The starting design was a 126-residue nanobody, modelled against a largely helical patch of the peptide maturation system acyl carrier-related protein from Faecalicatena contorta. Every structure and binding outcome described here was predicted by computation rather than measured.

The target sequence, which may be one domain of the protein: MCTINEFNKIMVKRSGIDFSQNTQLWNTPLLGNELNIPVRELILIYFDIESVFKFKVPEDEIIEGCFKTYDSILKMIKKYVTLEY

The starting nanobody: EVQLVESGGGLVQPGGSLRLSCAASGRTFSTYNMAWFRQAPGQEREFVAGIFASDGETLYADSVRGRFTNSRDNSKNTLYLQMNSLRAEDTAVYYCAATRDPILLLRGRPTSFKYWGQGTLVTVSS

Residues are numbered sequentially along each chain, not by an antibody scheme. The nanobody leaned mostly on CDR3, where Pro102, Ile103, Leu104 and Leu106 covered a hydrophobic surface and Asp101 rested against target Ile62. From CDR2, Phe52 reached target Val39 and Ile43. The polar contacts came from later in CDR3: Arg107 bonded with target Tyr46, Glu50 and the Val57 backbone, while Arg109 and Ser112 engaged target Glu59. Each variant was built on and compared with the reference, meaning the best design so far, beginning with this one.

One would expect the variant with Ile103 to Tyr and Ser112 to Pro to bind far more weakly than the reference. Ile103 had nestled among target Tyr46, Ile62 and Phe67, and Ser112 had hydrogen-bonded to target Glu59. Tyrosine may be too large for that niche, and proline has no hydroxyl to offer, but the variant could not be placed reliably enough to check either idea.

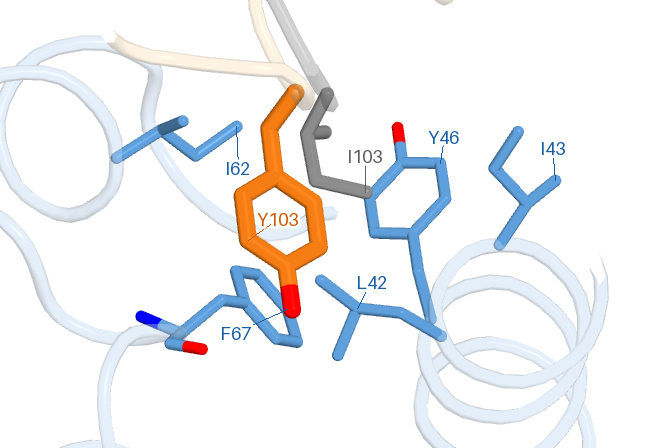
Ile103 to Tyr, laid onto the reference pose, with the old side chain gray, the new one orange, and target Leu42, Ile43, Tyr46, Ile62 and Phe67 blue. Throughout, dashed lines are the polar contacts of just the one model drawn; the text follows the consensus of the predictions, so the two can differ.

With Phe52 to Asp and Asp101 to His in place, predicted binding was much weaker, and no dependable pose emerged. A carboxylate is a poor substitute for a ring lying on target Val39 and Ile43, since it would shed water without gaining a charged partner. Histidine beside target Ile62 may also have contributed.

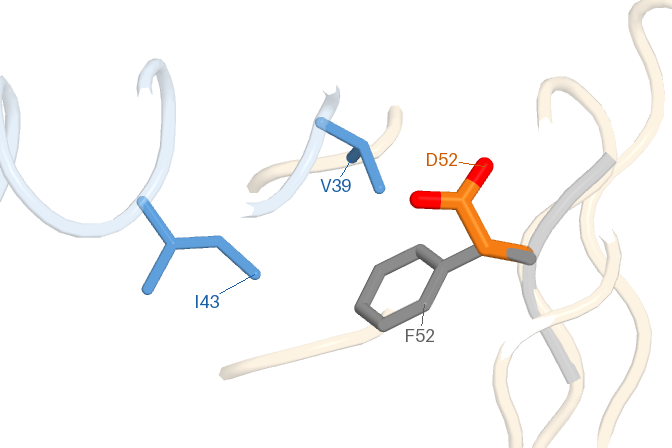
Phe52 to Asp, laid onto the reference pose beside target Val39 and Ile43.

Phe52 to Ile and Ser54 to Met, both in CDR2, seemed to hurt modelled binding badly. Ser54 had only grazed target Val39, whereas Phe52 had covered both it and target Ile43. The new contacts were uncertain, but a short, branched isoleucine may lack the ring's reach, or methionine may have been hard to accommodate.

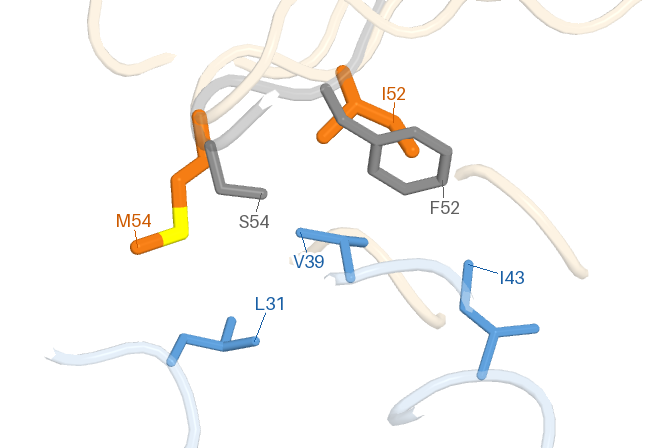
Phe52 to Ile and Ser54 to Met, with target Leu31, Val39 and Ile43.

Here's the deal with Ser54 to Gly and Thr111 to Asn: the variant was predicted to bind about as well as the reference. The old residues had merely brushed target Val39 and Glu59, respectively, and neither new one held a lasting contact, which suggests that little was at stake. Elsewhere, Ser112 gained packing against target Glu59 and Asp101 eased off target Ile62. Neither substitution was kept.

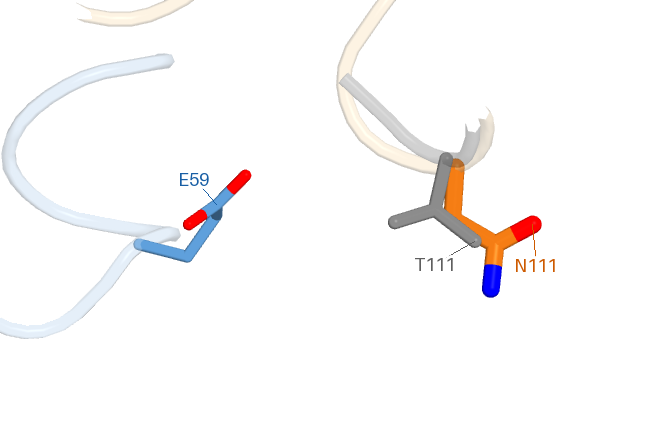
Thr111 to Asn beside target Glu59.

If Arg107 to Asn and Thr111 to Asn were engineered into CDR3, the target would be expected to find the nanobody a far looser partner. Arg107 had hydrogen-bonded to target Tyr46 and the Val57 backbone, formed a salt bridge with Glu50 and lain against Ile62. The variant had no clear pose, but asparagine is probably too short to do all that, and it is uncharged. Since Asn111 had just been tolerated, suspicion fell on position 107.

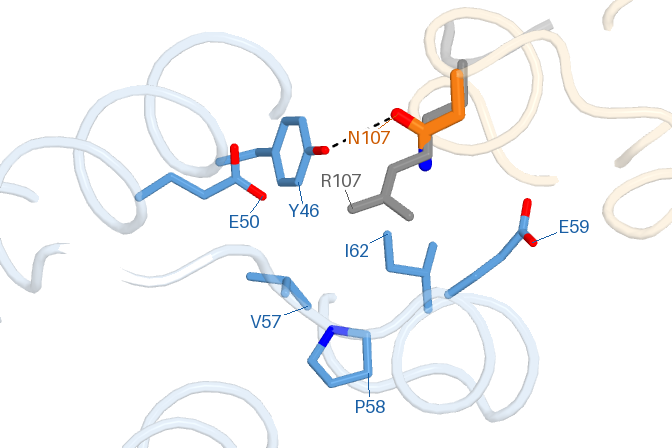
Arg107 to Asn among target Tyr46, Glu50, Val57 and Ile62.

One would expect Asp55 to Ile with Arg107 to Phe to weaken binding. Asp55, in CDR2, had made only glancing contact with target Val39, so the arginine seemed the greater loss. Phenylalanine supplies bulk but neither charge nor side-chain hydrogen bonds, and where it would sit remained unresolved.

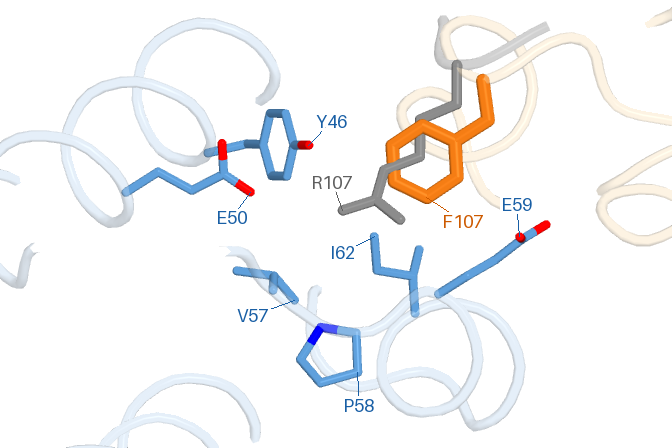
Arg107 to Phe among target Tyr46, Glu50, Val57 and Ile62.

With Phe52 to Met and Arg107 to Trp in place, computed binding fell far below the reference, without a trustworthy pose. Flexible methionine may cover target Val39 and Ile43 less well than a flat ring. Tryptophan, with a single side-chain donor, would also struggle to reproduce arginine's several polar links.

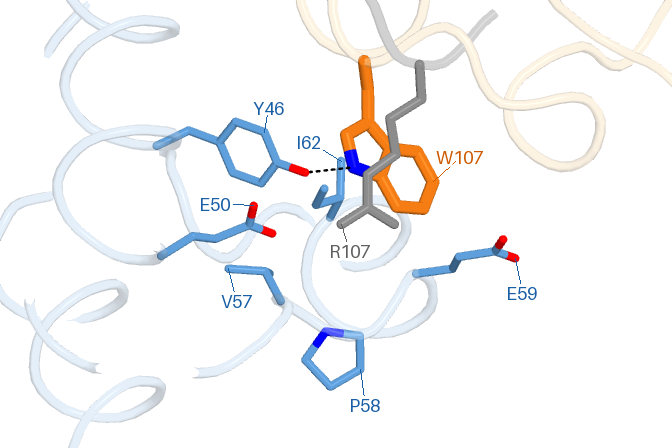
Arg107 to Trp, with target Tyr46, Glu50, Val57 and Ile62.

Leu106 to Gly and Ser112 to Arg appeared to hurt predicted binding. Glycine removed the side chain that had lain on target Ile43 and Phe47, and may have loosened CDR3. Arginine could in principle pair with target Glu59 in place of serine's hydrogen bond, but the modelled complex was too uncertain to show that.

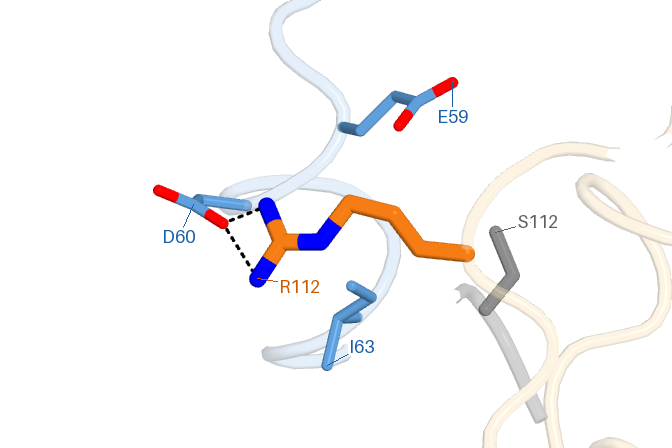
Ser112 to Arg near target Glu59, Asp60 and Ile63.

As for Asp101 to Thr with Ser112 to Ala, the prediction was much worse binding. Alanine cannot make serine's hydrogen bond to target Glu59, and threonine put a branched side chain where aspartate had met target Ile62. With no settled pose, the two effects could not be separated.

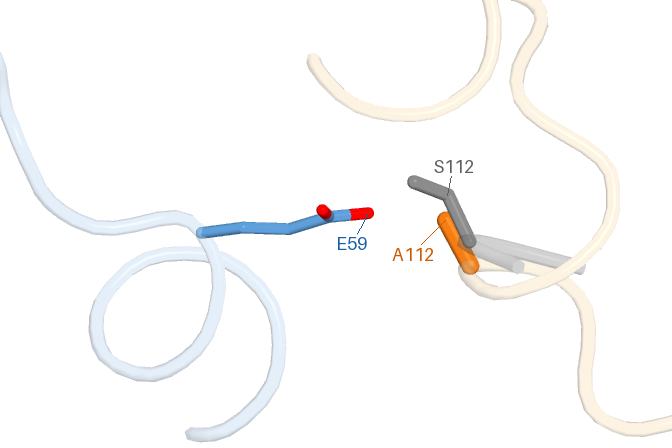
Ser112 to Ala beside target Glu59.

Engineering in Phe52 to His and Ile103 to Leu made the nanobody a far looser partner in the prediction, with no convincing placement. Histidine is smaller and more polar than the ring that had covered target Val39 and Ile43. Leucine matches isoleucine's size but branches differently, which could matter among target Tyr46, Ile62 and Phe67.

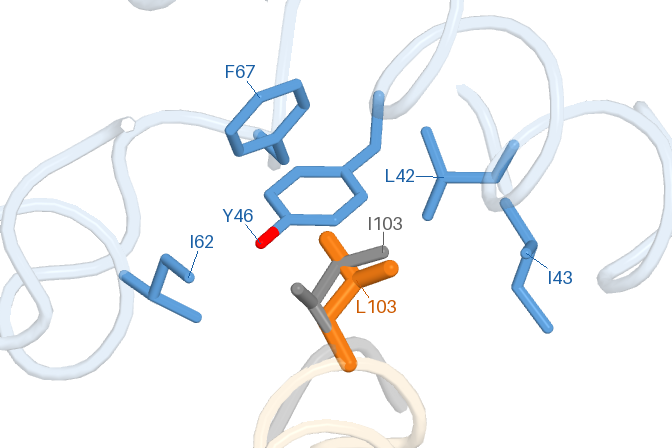
Ile103 to Leu among target Leu42, Ile43, Tyr46, Ile62 and Phe67.

One would expect the variant with Arg100 to Asp and Ser112 to Thr, both in CDR3, to bind more tightly than the reference. Where serine had hydrogen-bonded to target Glu59, threonine packed against it, perhaps helped by its extra methyl group. Arg109 also gained packing on that glutamate, while Asp101 drew back from target Ile62. Position 100 made no stable target contact before or after, so any contribution was presumably indirect. Both substitutions were carried forward in the new reference.

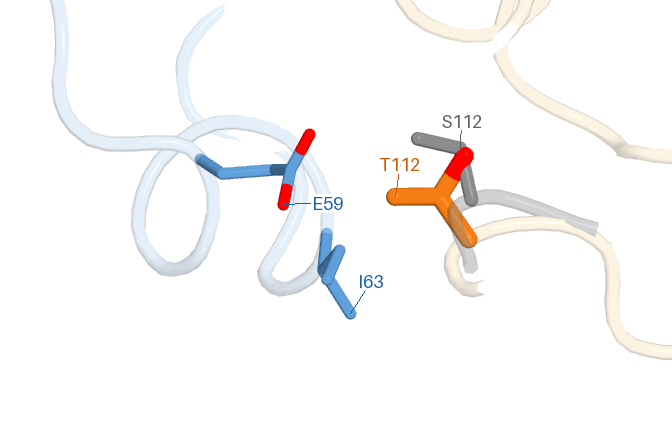
Ser112 to Thr, with target Glu59 and Ile63.

With Phe52 to Met and Arg107 to Tyr in place, modelled binding was much weaker than for this new reference. There, Arg107 still hydrogen-bonded to target Tyr46 and the Val57 backbone, a pair that tyrosine's lone hydroxyl would probably struggle to span. The ring over target Val39 and Ile43 was gone too, and no reliable arrangement emerged.

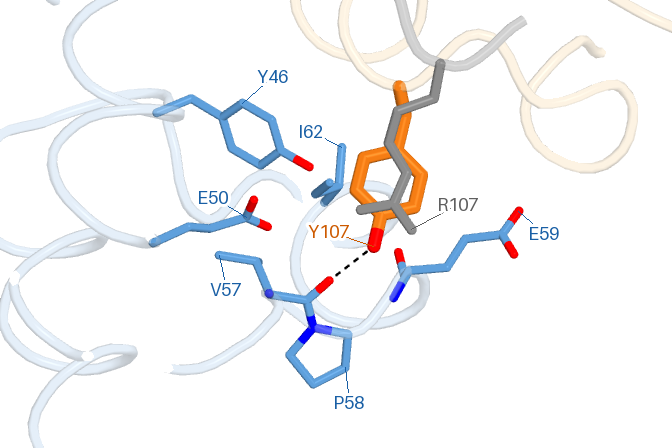
Arg107 to Tyr among target Tyr46, Val57, Glu59 and Ile62.

Ile103 to Leu and Arg107 to Leu seemed to do heavy damage to computed binding. Both original residues had touched target Tyr46 and Ile62, so this variant altered one patch from two positions. Its contacts could not be established, but leucine at 107 could at best preserve the arginine's packing, without its hydrogen bonds.

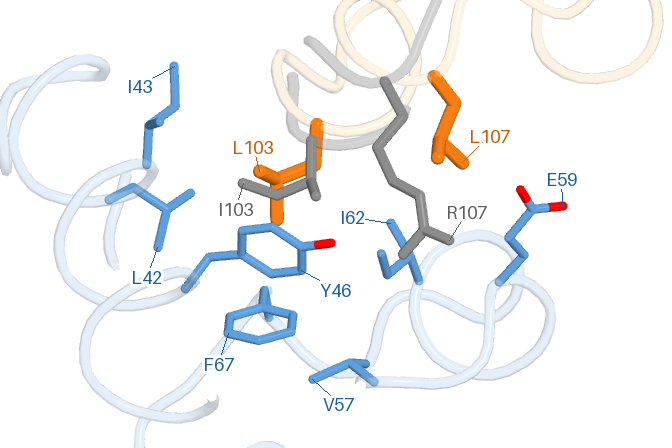
Ile103 to Leu and Arg107 to Leu, with target Tyr46, Val57, Ile62 and Phe67.

The story with Ile103 to Tyr and Arg107 to Met was far poorer predicted binding, and an uncertain pose. Methionine resembles arginine's long stem but lacks the tip that bonded to target Tyr46 and the Val57 backbone. Tyrosine, meanwhile, may have crowded the space beside target Ile62 and Phe67.

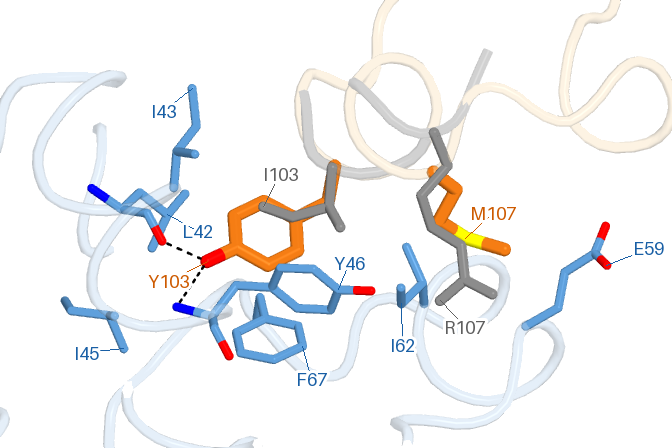
Ile103 to Tyr and Arg107 to Met, with target Tyr46, Glu59, Ile62 and Phe67.

If Phe52 to Tyr and Ser54 to Leu were built into CDR2, the target would be expected to find an essentially unchanged partner. Tyrosine kept the contacts with target Val39 and Ile43, consistent with a six-membered aromatic ring being the useful feature. Leucine went beyond serine's light touch to pack against target Leu31 and Val39, yet the pair brought no net benefit, which the contacts do not explain. The reference stayed as it was.

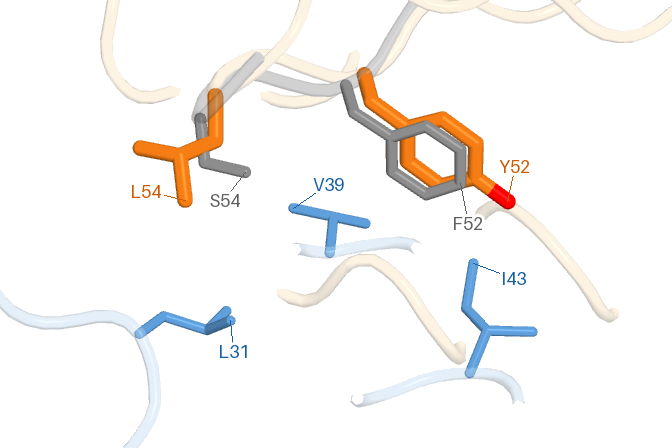
Phe52 to Tyr and Ser54 to Leu, with target Leu31, Val39 and Ile43.

One would expect much weaker binding from Asp101 to Tyr with Leu104 to Ile. Asp101 only skimmed target Ile62 in the reference, while Leu104 sat against target Ile62 and Ile63. A bulky ring might have distorted CDR3, or branching closer to the backbone might have spoiled the fit at 104. No firm pose was available to decide between them.

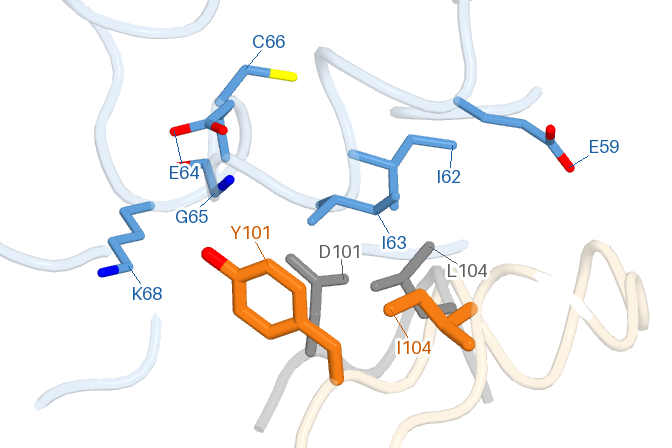
Asp101 to Tyr and Leu104 to Ile near target Glu59, Ile62 and Ile63.

With Thr99 to Ile and Leu106 to Phe in CDR3, predicted binding was stronger than for the reference. Leu106 had been touching target Ile43, Tyr46 and Phe47. Phenylalanine retained Ile43 and Phe47, where its broad aromatic face may fit better. Position 99 had no persistent target contact in either form, though it could have influenced the loop's shape.

The interface also shifted elsewhere. Ser54 and Asp55 settled onto target Leu31 and Val39, respectively, while Arg107 lost its bond to the target Val57 backbone and Arg109 lost packing on target Glu59 but kept the salt bridge. Neither substitution can be credited alone, and both entered the reference.

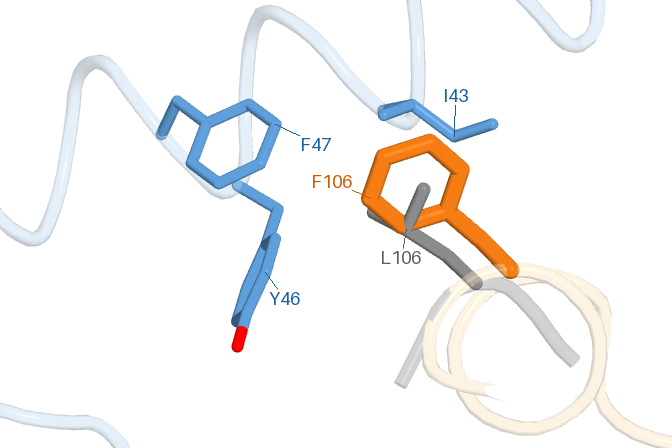
Leu106 to Phe, with target Ile43, Tyr46 and Phe47.

Phe52 to Val and Arg109 to Ser seemed to hurt modelled binding severely. Valine lost target Ile43 and scarcely reached Val39, and serine reduced the salt bridge with target Glu59 to a faint touch. Ser54 and Asp55 also lost their packing, although Arg107 regained its bond to the target Val57 backbone. Both replacements were apparently too short for the jobs they inherited.

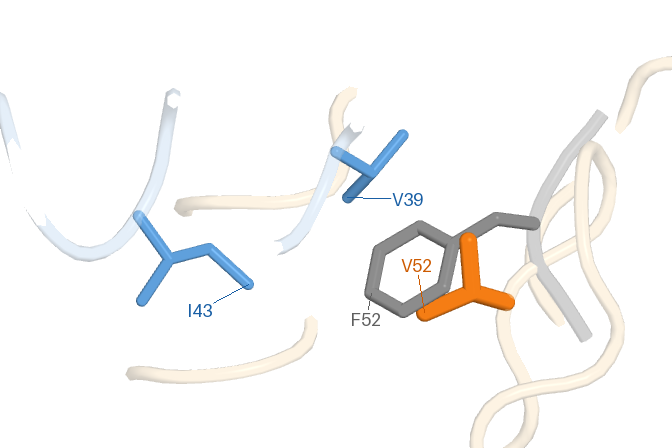
Phe52 to Val beside target Val39 and Ile43.

Here's how the nanobody's Glu57 to Gln and Leu104 to Phe fared: predicted binding was far worse. Glu57, in CDR2, had lightly touched target Val39 and Arg40, so neutralizing it may have removed some attraction to that arginine. Phenylalanine may also have been too bulky for leucine's place on target Ile62 and Ile63. Without a credible pose, both explanations remained tentative.

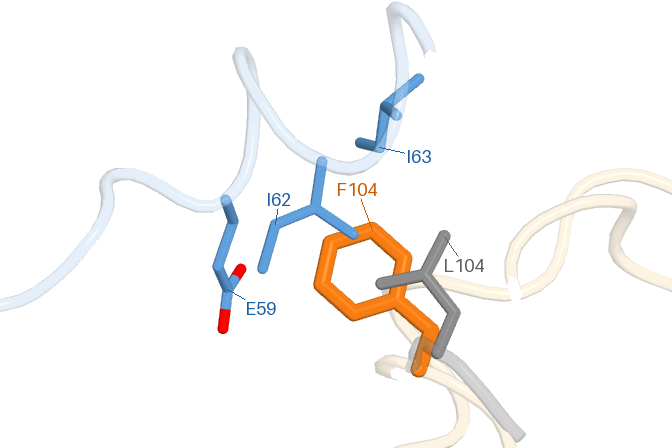
Leu104 to Phe, with target Glu59, Ile62 and Ile63.

The best design overall carried Thr99 to Ile, Arg100 to Asp, Leu106 to Phe and Ser112 to Thr. It was predicted to bind far better than the starting nanobody, with moderate confidence in the modelled interface.

Its sequence: EVQLVESGGGLVQPGGSLRLSCAASGRTFSTYNMAWFRQAPGQEREFVAGIFASDGETLYADSVRGRFTNSRDNSKNTLYLQMNSLRAEDTAVYYCAAIDDPILLFRGRPTTFKYWGQGTLVTVSS

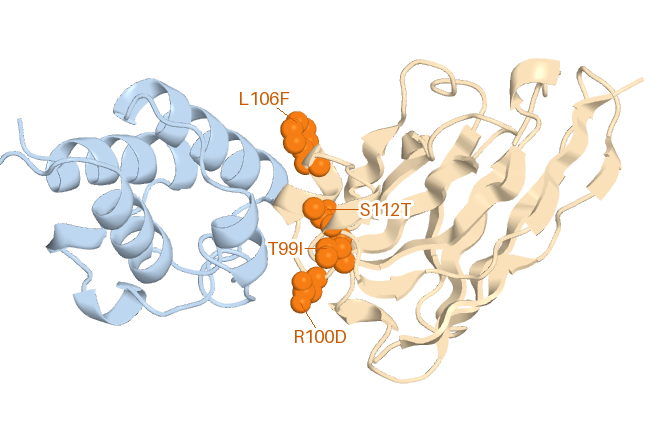
The whole final complex, with the target pale blue, the nanobody pale orange and the side chains that differ from the start as orange spheres.

For this target, the predictions favored a closely fitted hydrophobic stretch of CDR3. Pro102 covered target Leu31 and Val39, Ile103 sat among target Leu42, Ile43, Tyr46, Ile62 and Phe67, Leu104 met target Ile62 and Ile63, and Phe106 lay on target Ile43 and Phe47. In CDR2, they favored phenylalanine at 52 over target Val39 and Ile43, with tyrosine tolerated, while position 54 accepted residues as different as glycine and leucine.

Beside that surface, the predictions favored long, positively charged side chains. In the best design, Arg107 and Arg109 both formed salt bridges with target Glu59, Arg107 also hydrogen-bonded to target Tyr46, and the small Thr112 packed against the same glutamate. Ile99 and Asp100 accompanied the gains without steadily touching the target, so their own value remained open.

The predictions disfavored variants that replaced either of those arginines, removed the six-membered ring at 52, reshaped 103 or 104, stripped 106 to glycine, or gave up the hydroxyl at 112. Because substitutions came in pairs, these warnings are firmest where the pattern recurred most, at 52 and 107.